# Tuning a minibinder against an Oceanospirillaceae thioesterase

The starting design is a 66-residue minibinder that lays its fifth strand alongside a strand of the target, a thioesterase from Oceanospirillaceae. All structures and outcomes here come from computer models, and none has been checked at the bench.

Target sequence: MDYSWSHPPAHTLTQTVTAEHIDVLGHANNCEYPKWMEAAAWSHCQALELPFERWQQIGFAWVARHTEVDYWWPAMQGDELVIGTWIGDTDGRLSMTRHYEIVRASDGKRLASGHTRWVCINLSSQKPARMPAEFKAAFFPQGVE

Starting binder: QKLPKYRYFDFELGGFSFSVALPSDDDEVELETSAEPRDNGTVRETAELRSDGETYTFIVNNPLNR

Computed backbone of the complex, before any changes:
């Protein structure tokens, strides 16, 4: 837990790098990093009692509009990774930014980082919409405007 | 997990795979990509995806000498 996160994570998920993740160059395939980040995001949502089924029940969802990923170091077979994630900026209405950092447990090295801006949508209209109170309470427990 | 009645558009950028949820309609999807070497030893690869009047932006920053 004593990693040099750029911001304290709200949630962490661990991942072991196995042979199935490794490309012909001996590094984890780049395609795995977004899968690990997505898994951490879902794990965080689950801990907030907002699994995908709950989104459908309340009639709202989040869709990605902007994503940026920084790749710093390759992960190797046998590495234990810690994916930290937290919610950053919001417009208080329909968007939020989720941040990720992936560190290697053995030496604390940051392997990748990134962020995604999510836009809340109404599932019936399929259009951007003000996030419902349940989303606000879960993702912003200290409040927004 | 995938939203019902949404189309998912898959593409690769900088070796990373992305899957973007788009409203379920027949609008054409336009994807433009570019790559720019940076002074800090990275390459910034950018994709802009346009669908239904909306723009979706994806950026991957990779080391040049990886």
């Amino acid at each position: 837990m004593d990693y040099s996160w750029s911001h304290p994570p709200a949630h962490t998920l661990t991942q072991t790098v196995t042979a199935e993740h490794i490309d012909v160059l001996g590094h984890a395939n780049n395609c795995e990093y977004p899968k690990w980040m997505e898994a951490a995001a879902w794990s965080h949502c689950q801990a907030l009692e907002l699994p995908f089924e709950r989104w459908q029940q309340i009639g709202f969802a989040w869709v990605a509009r902007h994503t940026e990923v920084d790749y710093w170091w390759p992960a190797m077979q046998g590495d234990e990774l810690v994916i930290g994630t937290w919610i950053g900026d919001t417009d208080g209405r329909l968007s939020m930014t989720r941040h990720y950092e992936i560190v290697r447990a053995s030496d604390g090295k940051r392997l990748a980082s990134g962020h995604t801006r999510w836009v809340c949508i109404n599932l019936s209209s399929q259009k951007p919409a003000r996030m419902p109170a349940e989303f606000k309470a879960a993702f912003f427990p200290q409040g927004v405007e | 997990q995938k939203l019902p009645k949404y189309r998912y558009f898959d593409f690769e950028l900088g070796g990373f795979s992305f899957s973007v949820a788009l409203p379920s309609d027949d609008d054409e999807v336009e994807l433009e990509t570019s790559a720019e070497p940076r002074d800090n030893g990275t390459v910034r690869e950018t994709a802009e995806l346009r669908s239904d009047g909306e723009t979706y932006t994806f950026i991957v920053n990779n080391p040049l000498n990886r």

The binder's Thr57, Ile59 and Asn61 form backbone hydrogen bonds along the target's Arg65 to Tyr71. Beside this seam, the binder's Arg44, Asp52 and Glu54 make salt bridges with the target's Glu68, Lys127 and Arg65, respectively. On one flank, binder Phe16 sits among the target's Asn30, Tyr33, Pro34, Val69 and Tyr71. On the other, the binder's N-terminal loop lies across the target's Phe52 and Ala61.

Each mutant is built from and compared with the parent, meaning the best design so far. Swaps are always in the binder.

## The end of the pairing strand and the N-terminal loop

The first mutant combines D27K and N62I. Asp27 has no lasting contact with the target, and Asn62 only grazes the target's Asn30 and Tyr71. Predicted affinity rises, and this becomes the parent. Lys27 stays clear of the interface, Ile62 brushes the target's Tyr71, and binder Phe18 gains contact with the target's Val69. Isoleucine favors strand geometry and may steady the end of the seam, but the two swaps cannot be separated.

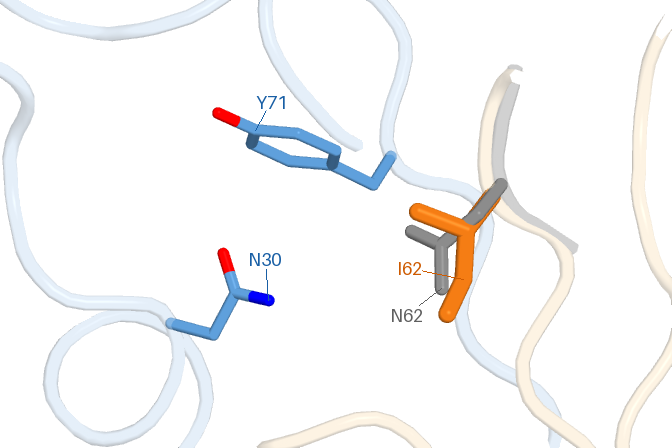
N62I near the target's Asn30 and Tyr71, with the old side chain gray, the new one orange and target residues blue. Dashes in these pictures mark polar contacts in a single prediction; the text counts only contacts that most of the models share.

Next come L3P, D39K and V43I. Leu3 nestles against the target's Phe52, Ala61 and Leu123, while Asp39 and Val43 have no regular partner there. Predicted affinity falls. None of the new residues engages the target, and the binder's Gln1, Lys5 and Tyr6 lose contacts with the target's Phe52 or Gln126. Proline is the natural suspect, since it shortens the side chain and constrains the loop, though it is not tested alone.

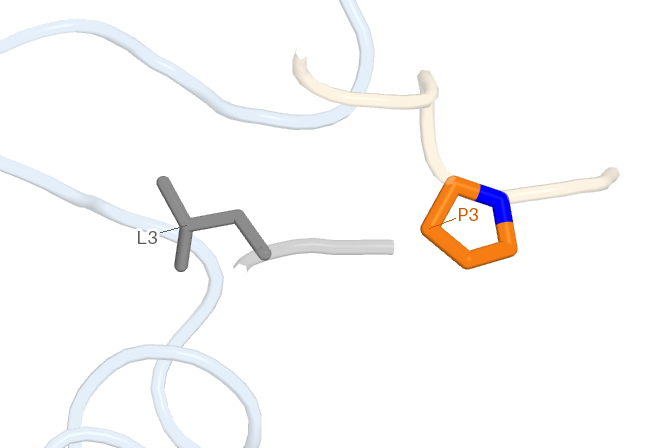
L3P with the old binder laid onto the new pose, and no target residue close enough to draw.

L3R puts a charge in place of that same leucine and its nonpolar contacts. The fall in predicted affinity is large. Arg3 only skims the target's Gln56, while binder Gln1 leaves the target's Trp42 and Phe52 and binder Tyr6 leaves its Ile121. A charged group is probably a poor match for this greasy patch.

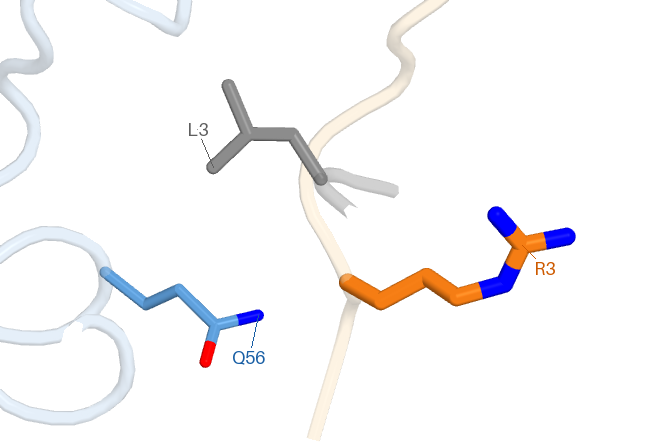
L3R near the target's Gln56, with the old binder laid onto the new pose.

## The strand seam and its flanks

Y56W, I59F and N61S all lie on the pairing strand. Tyr56 leans on the target's Arg65. Ile59 pairs with the backbone of the target's Thr67 and Val69 and rests on its Glu68. Asn61 pairs with the target's Val69 and Tyr71, and also hydrogen-bonds to its Glu68 and Asp70. Predicted affinity falls sharply, and the model cannot place the binder reliably. Bulkier rings may crowd the seam and serine may be too short to replace asparagine, but either explanation is a guess.

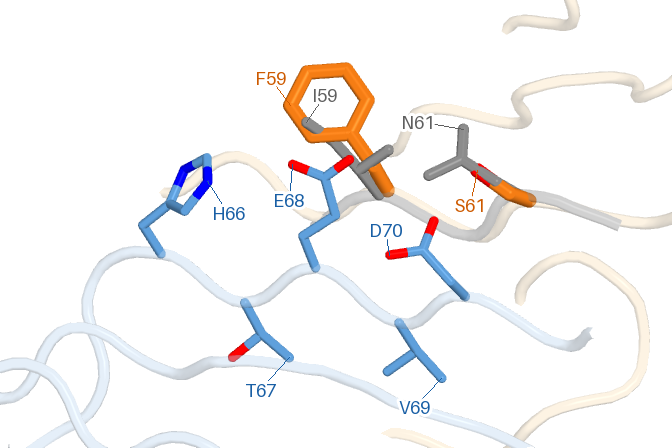
N61S and I59F laid onto the parent's pose, beside the target's His66 through Asp70.

L3M offers the target's Phe52, Ala61 and Leu123 a different hydrophobic side chain in place of leucine. Even this conservative swap brings a steep fall in predicted affinity, with no dependable docked structure. Together with the proline and arginine mutants, it suggests that leucine's branched shape matters as well as its hydrophobicity.

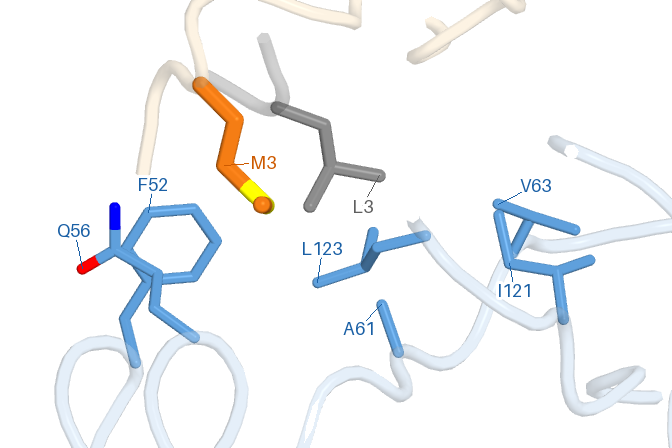
L3M among the target's Phe52, Gln56, Ala61, Val63, Ile121 and Leu123.

Another mutant pairs G14Q with N61I. Gly14 makes a backbone hydrogen bond to the target's Asn30, and Asn61 bonds with its Glu68 and Asp70. Predicted affinity falls a long way, and the binding mode becomes uncertain. Isoleucine cannot donate side-chain hydrogen bonds to those acids, and glutamine may not accept the loop geometry that glycine allows. Either could be responsible.

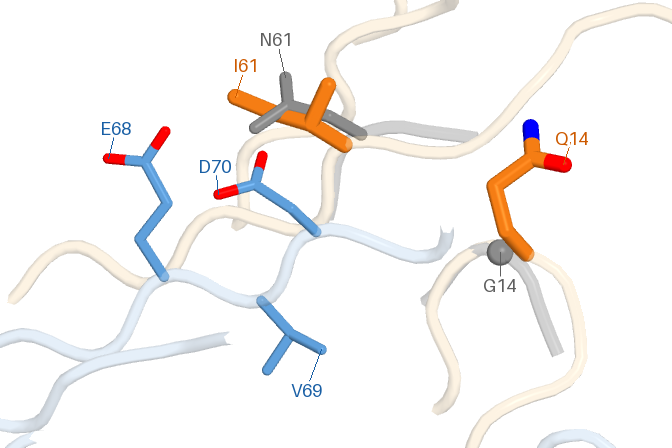
N61I and G14Q laid onto the parent's pose, with the target's Glu68, Val69 and Asp70.

K5T and R44K change a residue whose backbone bonds to the target's Gln126 and another that forms a salt bridge with its Glu68. The result is a fall in predicted affinity. Thr5 keeps the backbone bond and adds further hydrogen bonding to that glutamine, but Lys44 drops the bridge. Lysine may hold a carboxylate less well than arginine's broad guanidinium does, although the cost could equally come from position 5.

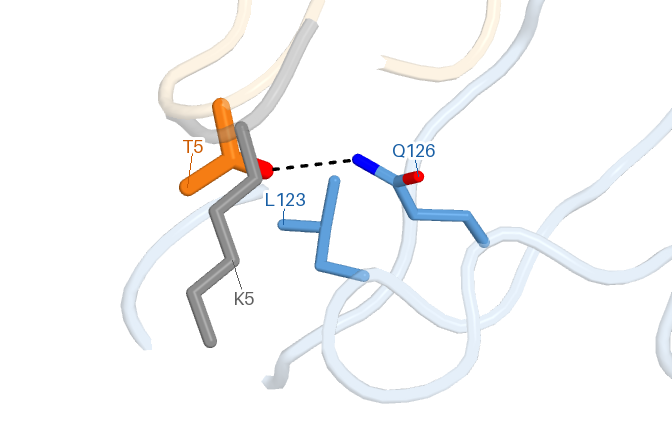
K5T beside the target's Leu123 and Gln126.

V20N, F58L and I62S arrive together. Phe58 lies on the target's Thr67, while Val20 and Ile62 lightly touch its Ala64 and Tyr71, respectively. Predicted affinity falls heavily. All the new residues keep those partners, and binder Tyr56 even gains contacts, but the binder's Phe16 and Phe18 both leave the target's Val69. Smaller or more polar side chains may loosen the hydrophobic cluster beside the seam.

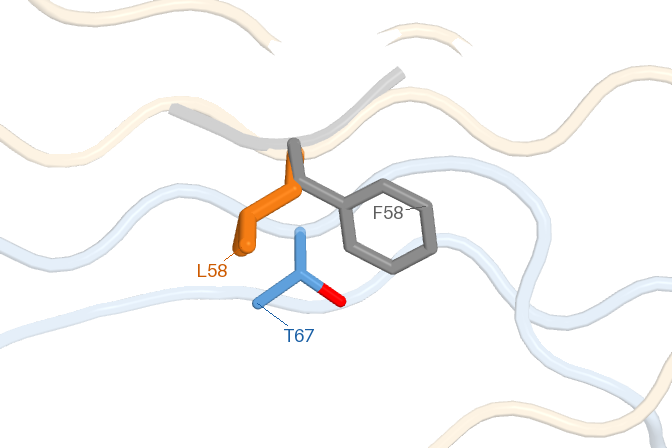
F58L against the target's Thr67.

K5M removes the charge from Lys5, whose backbone bonds to the target's Gln126. Here too, predicted affinity falls. Met5 retains that bond, so the contacts do not explain the loss.

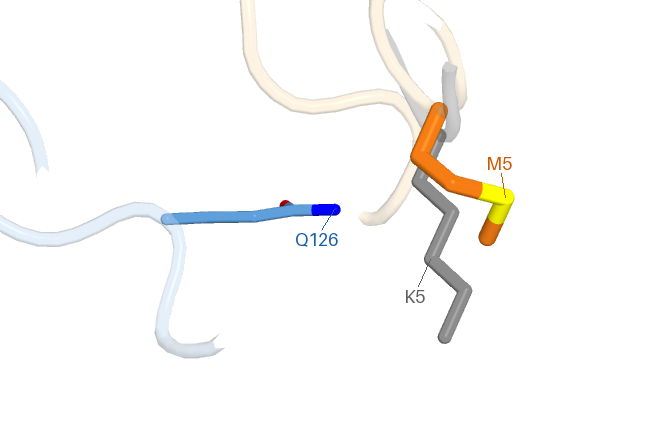
K5M next to the target's Gln126.

## The aromatic cluster and the charged rim

F18L is tried with R66E. Phe18 covers the target's Thr67 and Val69, and binder Arg66 hydrogen-bonds to the target's His27 and Tyr71 while lying against the tyrosine. Predicted affinity falls substantially. Leu18 makes only glancing contact with the target's Pro34, Glu66 disengages, and the binder's distant N-terminal loop loses contacts too. Giving up an aromatic ring and reversing a charge could each weaken this flank.

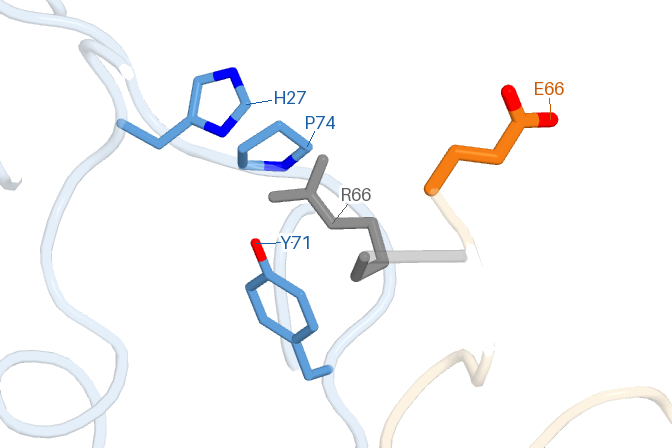
R66E with the target's His27, Tyr71 and Pro74.

In the P23S and E54Y mutant, the outgoing proline just reaches the target's Gln126 and the outgoing glutamate forms a salt bridge with its Arg65. Predicted affinity falls far below the parent's, and no trustworthy complex emerges. Tyrosine cannot supply the countercharge, and losing proline may also loosen the binder's second strand.

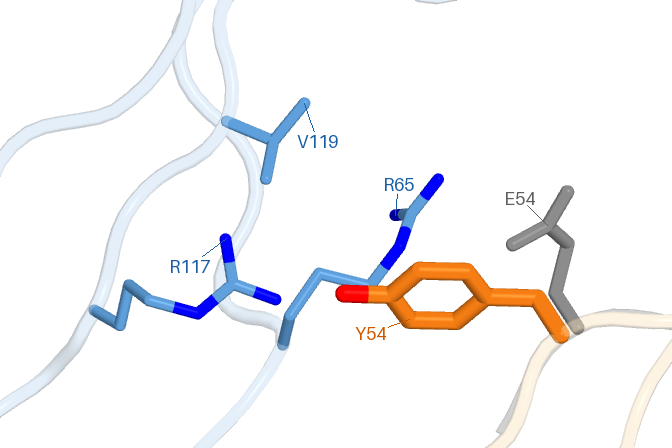
E54Y laid onto the parent's pose, near the target's Arg65, Arg117 and Val119.

V20A, S24G and R44K alter light contacts with the target's Ala64 and Gln126, along with the bridge to its Glu68. Predicted affinity holds about level, and the parent stays. Ala20 loses its contact, Gly24 still skims the glutamine, and Lys44 again forms no bridge. The binder's Phe16 and Phe18 also shed some packing. The bridge therefore looks dispensable here, which cautions against blaming R44K for the earlier fall with K5T.

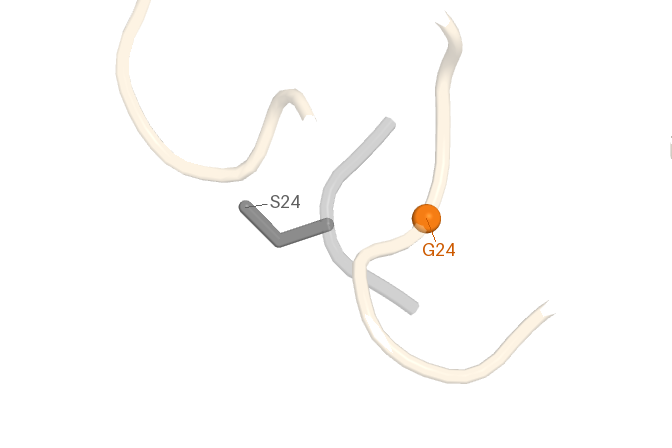
S24G, with no target residue near enough to show.

E54R and R66E reverse the charges of Glu54, the partner of the target's Arg65, and of binder Arg66, which bonds to the target's His27 and Tyr71. A large fall in predicted affinity follows, leaving the binder's placement unresolved. Arginine facing arginine should repel, and glutamate may again suit the C-terminus poorly, but neither swap is isolated.

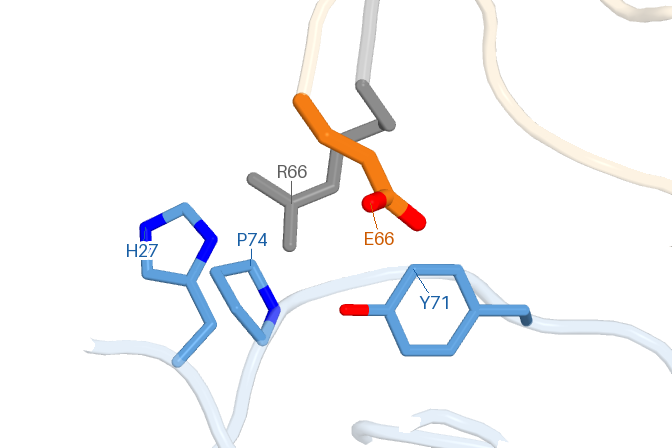
R66E laid onto the parent's pose, with the target's His27, Tyr71 and Pro74.

F18Y adds a hydroxyl to the ring that covers the target's Thr67 and Val69. Predicted affinity rises, so this mutant takes over as parent. Tyr18 now rests on the target's Pro34 and hydrogen-bonds to its Tyr71. Binder Val60 also meets that tyrosine, while binder Pro63 leaves it and binder Phe16 leaves the target's Val69. This single swap earns the credit, probably because it keeps an aromatic surface while offering a polar tip to a partly polar site.

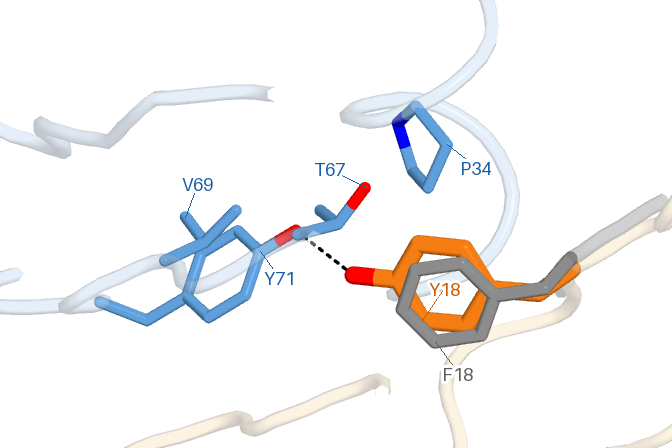
F18Y among the target's Pro34, Thr67, Val69 and Tyr71.

## The outer surface and both flanks

K5Q returns to the lysine whose backbone bonds to the target's Gln126. Predicted affinity is essentially unchanged, and the swap is not kept. Gln5 preserves the bond. Since methionine fares less well, a long side chain with a polar tip may matter more here than positive charge.

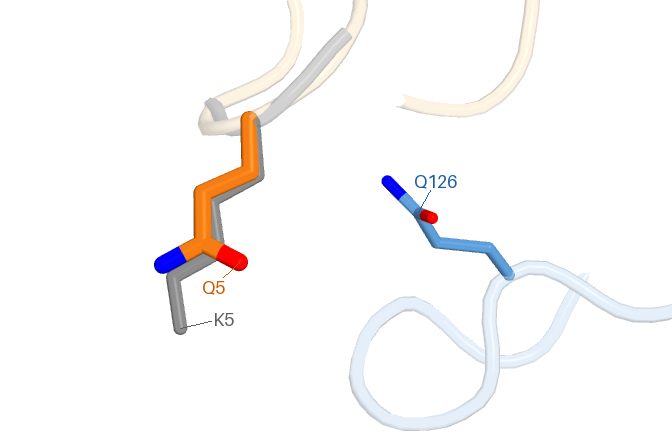
K5Q beside the target's Gln126.

P37R, D39K and R50K replace residues that have no persistent contact with the target. Predicted affinity rises, and all three carry forward in the new parent. The new side chains also stay off the interface, but the N-terminal loop resettles. Binder Leu3 gains the target's Trp42 and gives up its Ala61, binder Pro4 replaces Gln1 on the target's Phe52, and binder Lys5 meets the target's Leu123. An indirect effect of fold or overall charge is plausible, though the contacts cannot show which swap causes it.

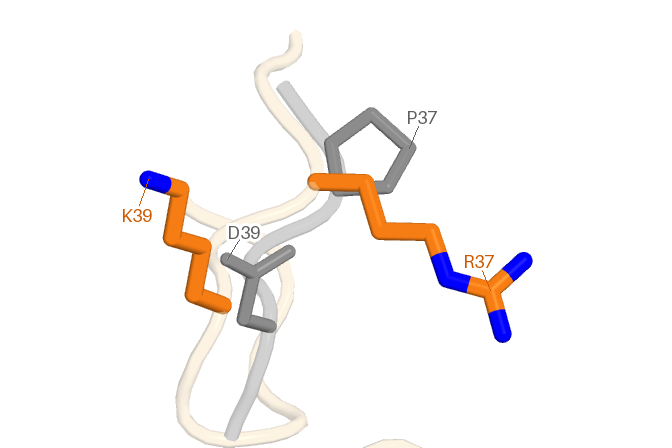
P37R and D39K, with no target residue within drawing range.

K5Q, Y6N and F16W span both flanks. In this parent, Lys5 touches the target's Leu123, Tyr6 lies on its Phe52 and bonds to its Trp62 backbone, and Phe16 meets its Asn29 and Asn30. Predicted affinity falls. Gln5 and Asn6 both lose touch with the target, and binder Leu3 slips off the target's Phe52. Trp16 keeps its predecessor's partners and adds the target's Asp23. Because K5Q alone was neutral in the previous parent, losing the ring at position 6 is a likelier cause, though tryptophan may contribute.

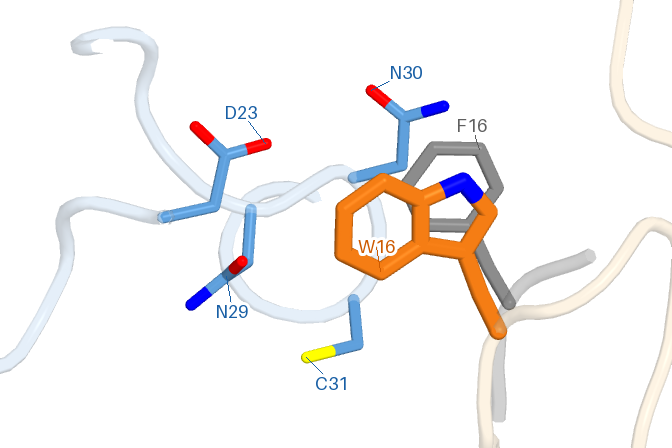
F16W near the target's Asp23, Asn29, Asn30 and Cys31.

L3P is combined with Y18F. Leu3 now sits against the target's Trp42 and Phe52, and Tyr18 against its Cys31 and Pro34. Predicted affinity falls markedly. Pro3 again finds no partner and Phe18 only brushes the target's Pro34, despite some new packing by binder Tyr6 and Phe16. The earlier results at both positions suggest that each swap costs something.

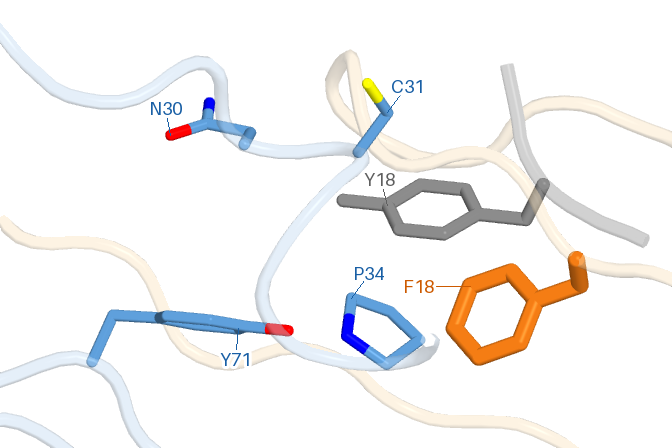
Y18F with the target's Asn30, Cys31, Pro34 and Tyr71.

T55D, N61D and I62S all fall on the pairing strand. Thr55 grazes the target's Arg65, Asn61 bonds to its Glu68 and Asp70, and Ile62 rests on its Tyr71. There is a severe fall in predicted affinity, and the model settles on no convincing arrangement. Asp61 would put a negative charge beside the target's acids, a likely liability, although the other swaps may add to it.

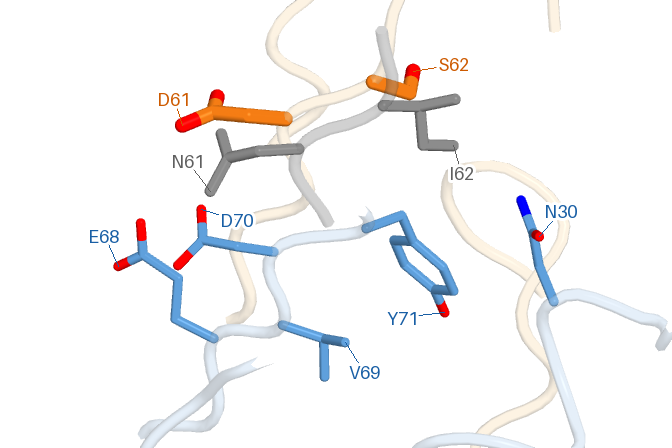
N61D and I62S laid onto the parent's pose, beside the target's Asn30 and Glu68 through Tyr71.

## What this target wants

The best design overall carries F18Y, D27K, P37R, D39K, R50K and N62I. Its predicted affinity is far above that of the start, and its interface is modelled with confidence.

Final binder: QKLPKYRYFDFELGGFSYSVALPSDDKEVELETSAERRKNGTVRETAELKSDGETYTFIVNIPLNR

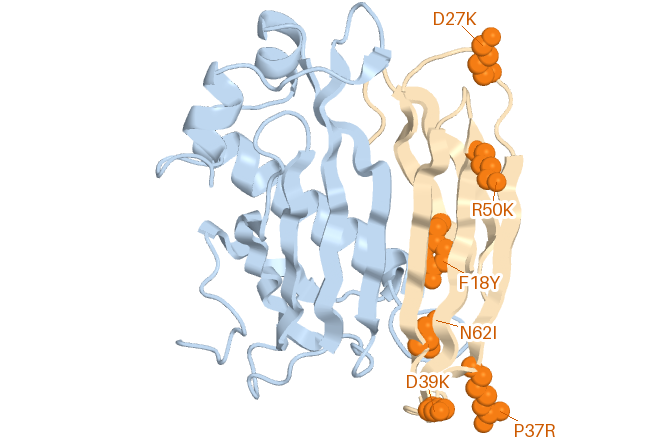
The whole final complex, with the target pale blue, the binder pale orange and the side chains that differ from the start as orange spheres.

The predictions favor an intact strand pairing through the binder's Thr57, Ile59 and Asn61. Asparagine at 61 appears to suit the target's Glu68 and Asp70 as a neutral hydrogen-bond donor. Every mutant replacing it has much lower predicted affinity, though each carries other swaps too.

Beside the seam, the models prefer tyrosine at binder position 18, against the target's Cys31 and Pro34. Its hydrogen bond to the target's Tyr71 does not persist in the final model, so that bond may not be the whole benefit. Combined swaps also point to keeping the binder's Phe58 on the target's Pro34 and Thr67, and a hydrophobic residue at binder position 62 by the target's Tyr71.

On the other flank, the predictions favor leucine specifically at binder position 3, against the target's Trp42 and Phe52. They also lean toward a long polar residue at 5 and an aromatic one at 6. Around the rim they support an acid at binder position 54, facing the target's Arg65, and arginine at binder position 66, while the bridge from binder Arg44 seems more negotiable.

The changes to avoid, on these predictions, are proline, arginine or methionine at binder position 3, an acid at 61 or 66, loss of the acid at 54, and several drastic swaps at once along the pairing strand.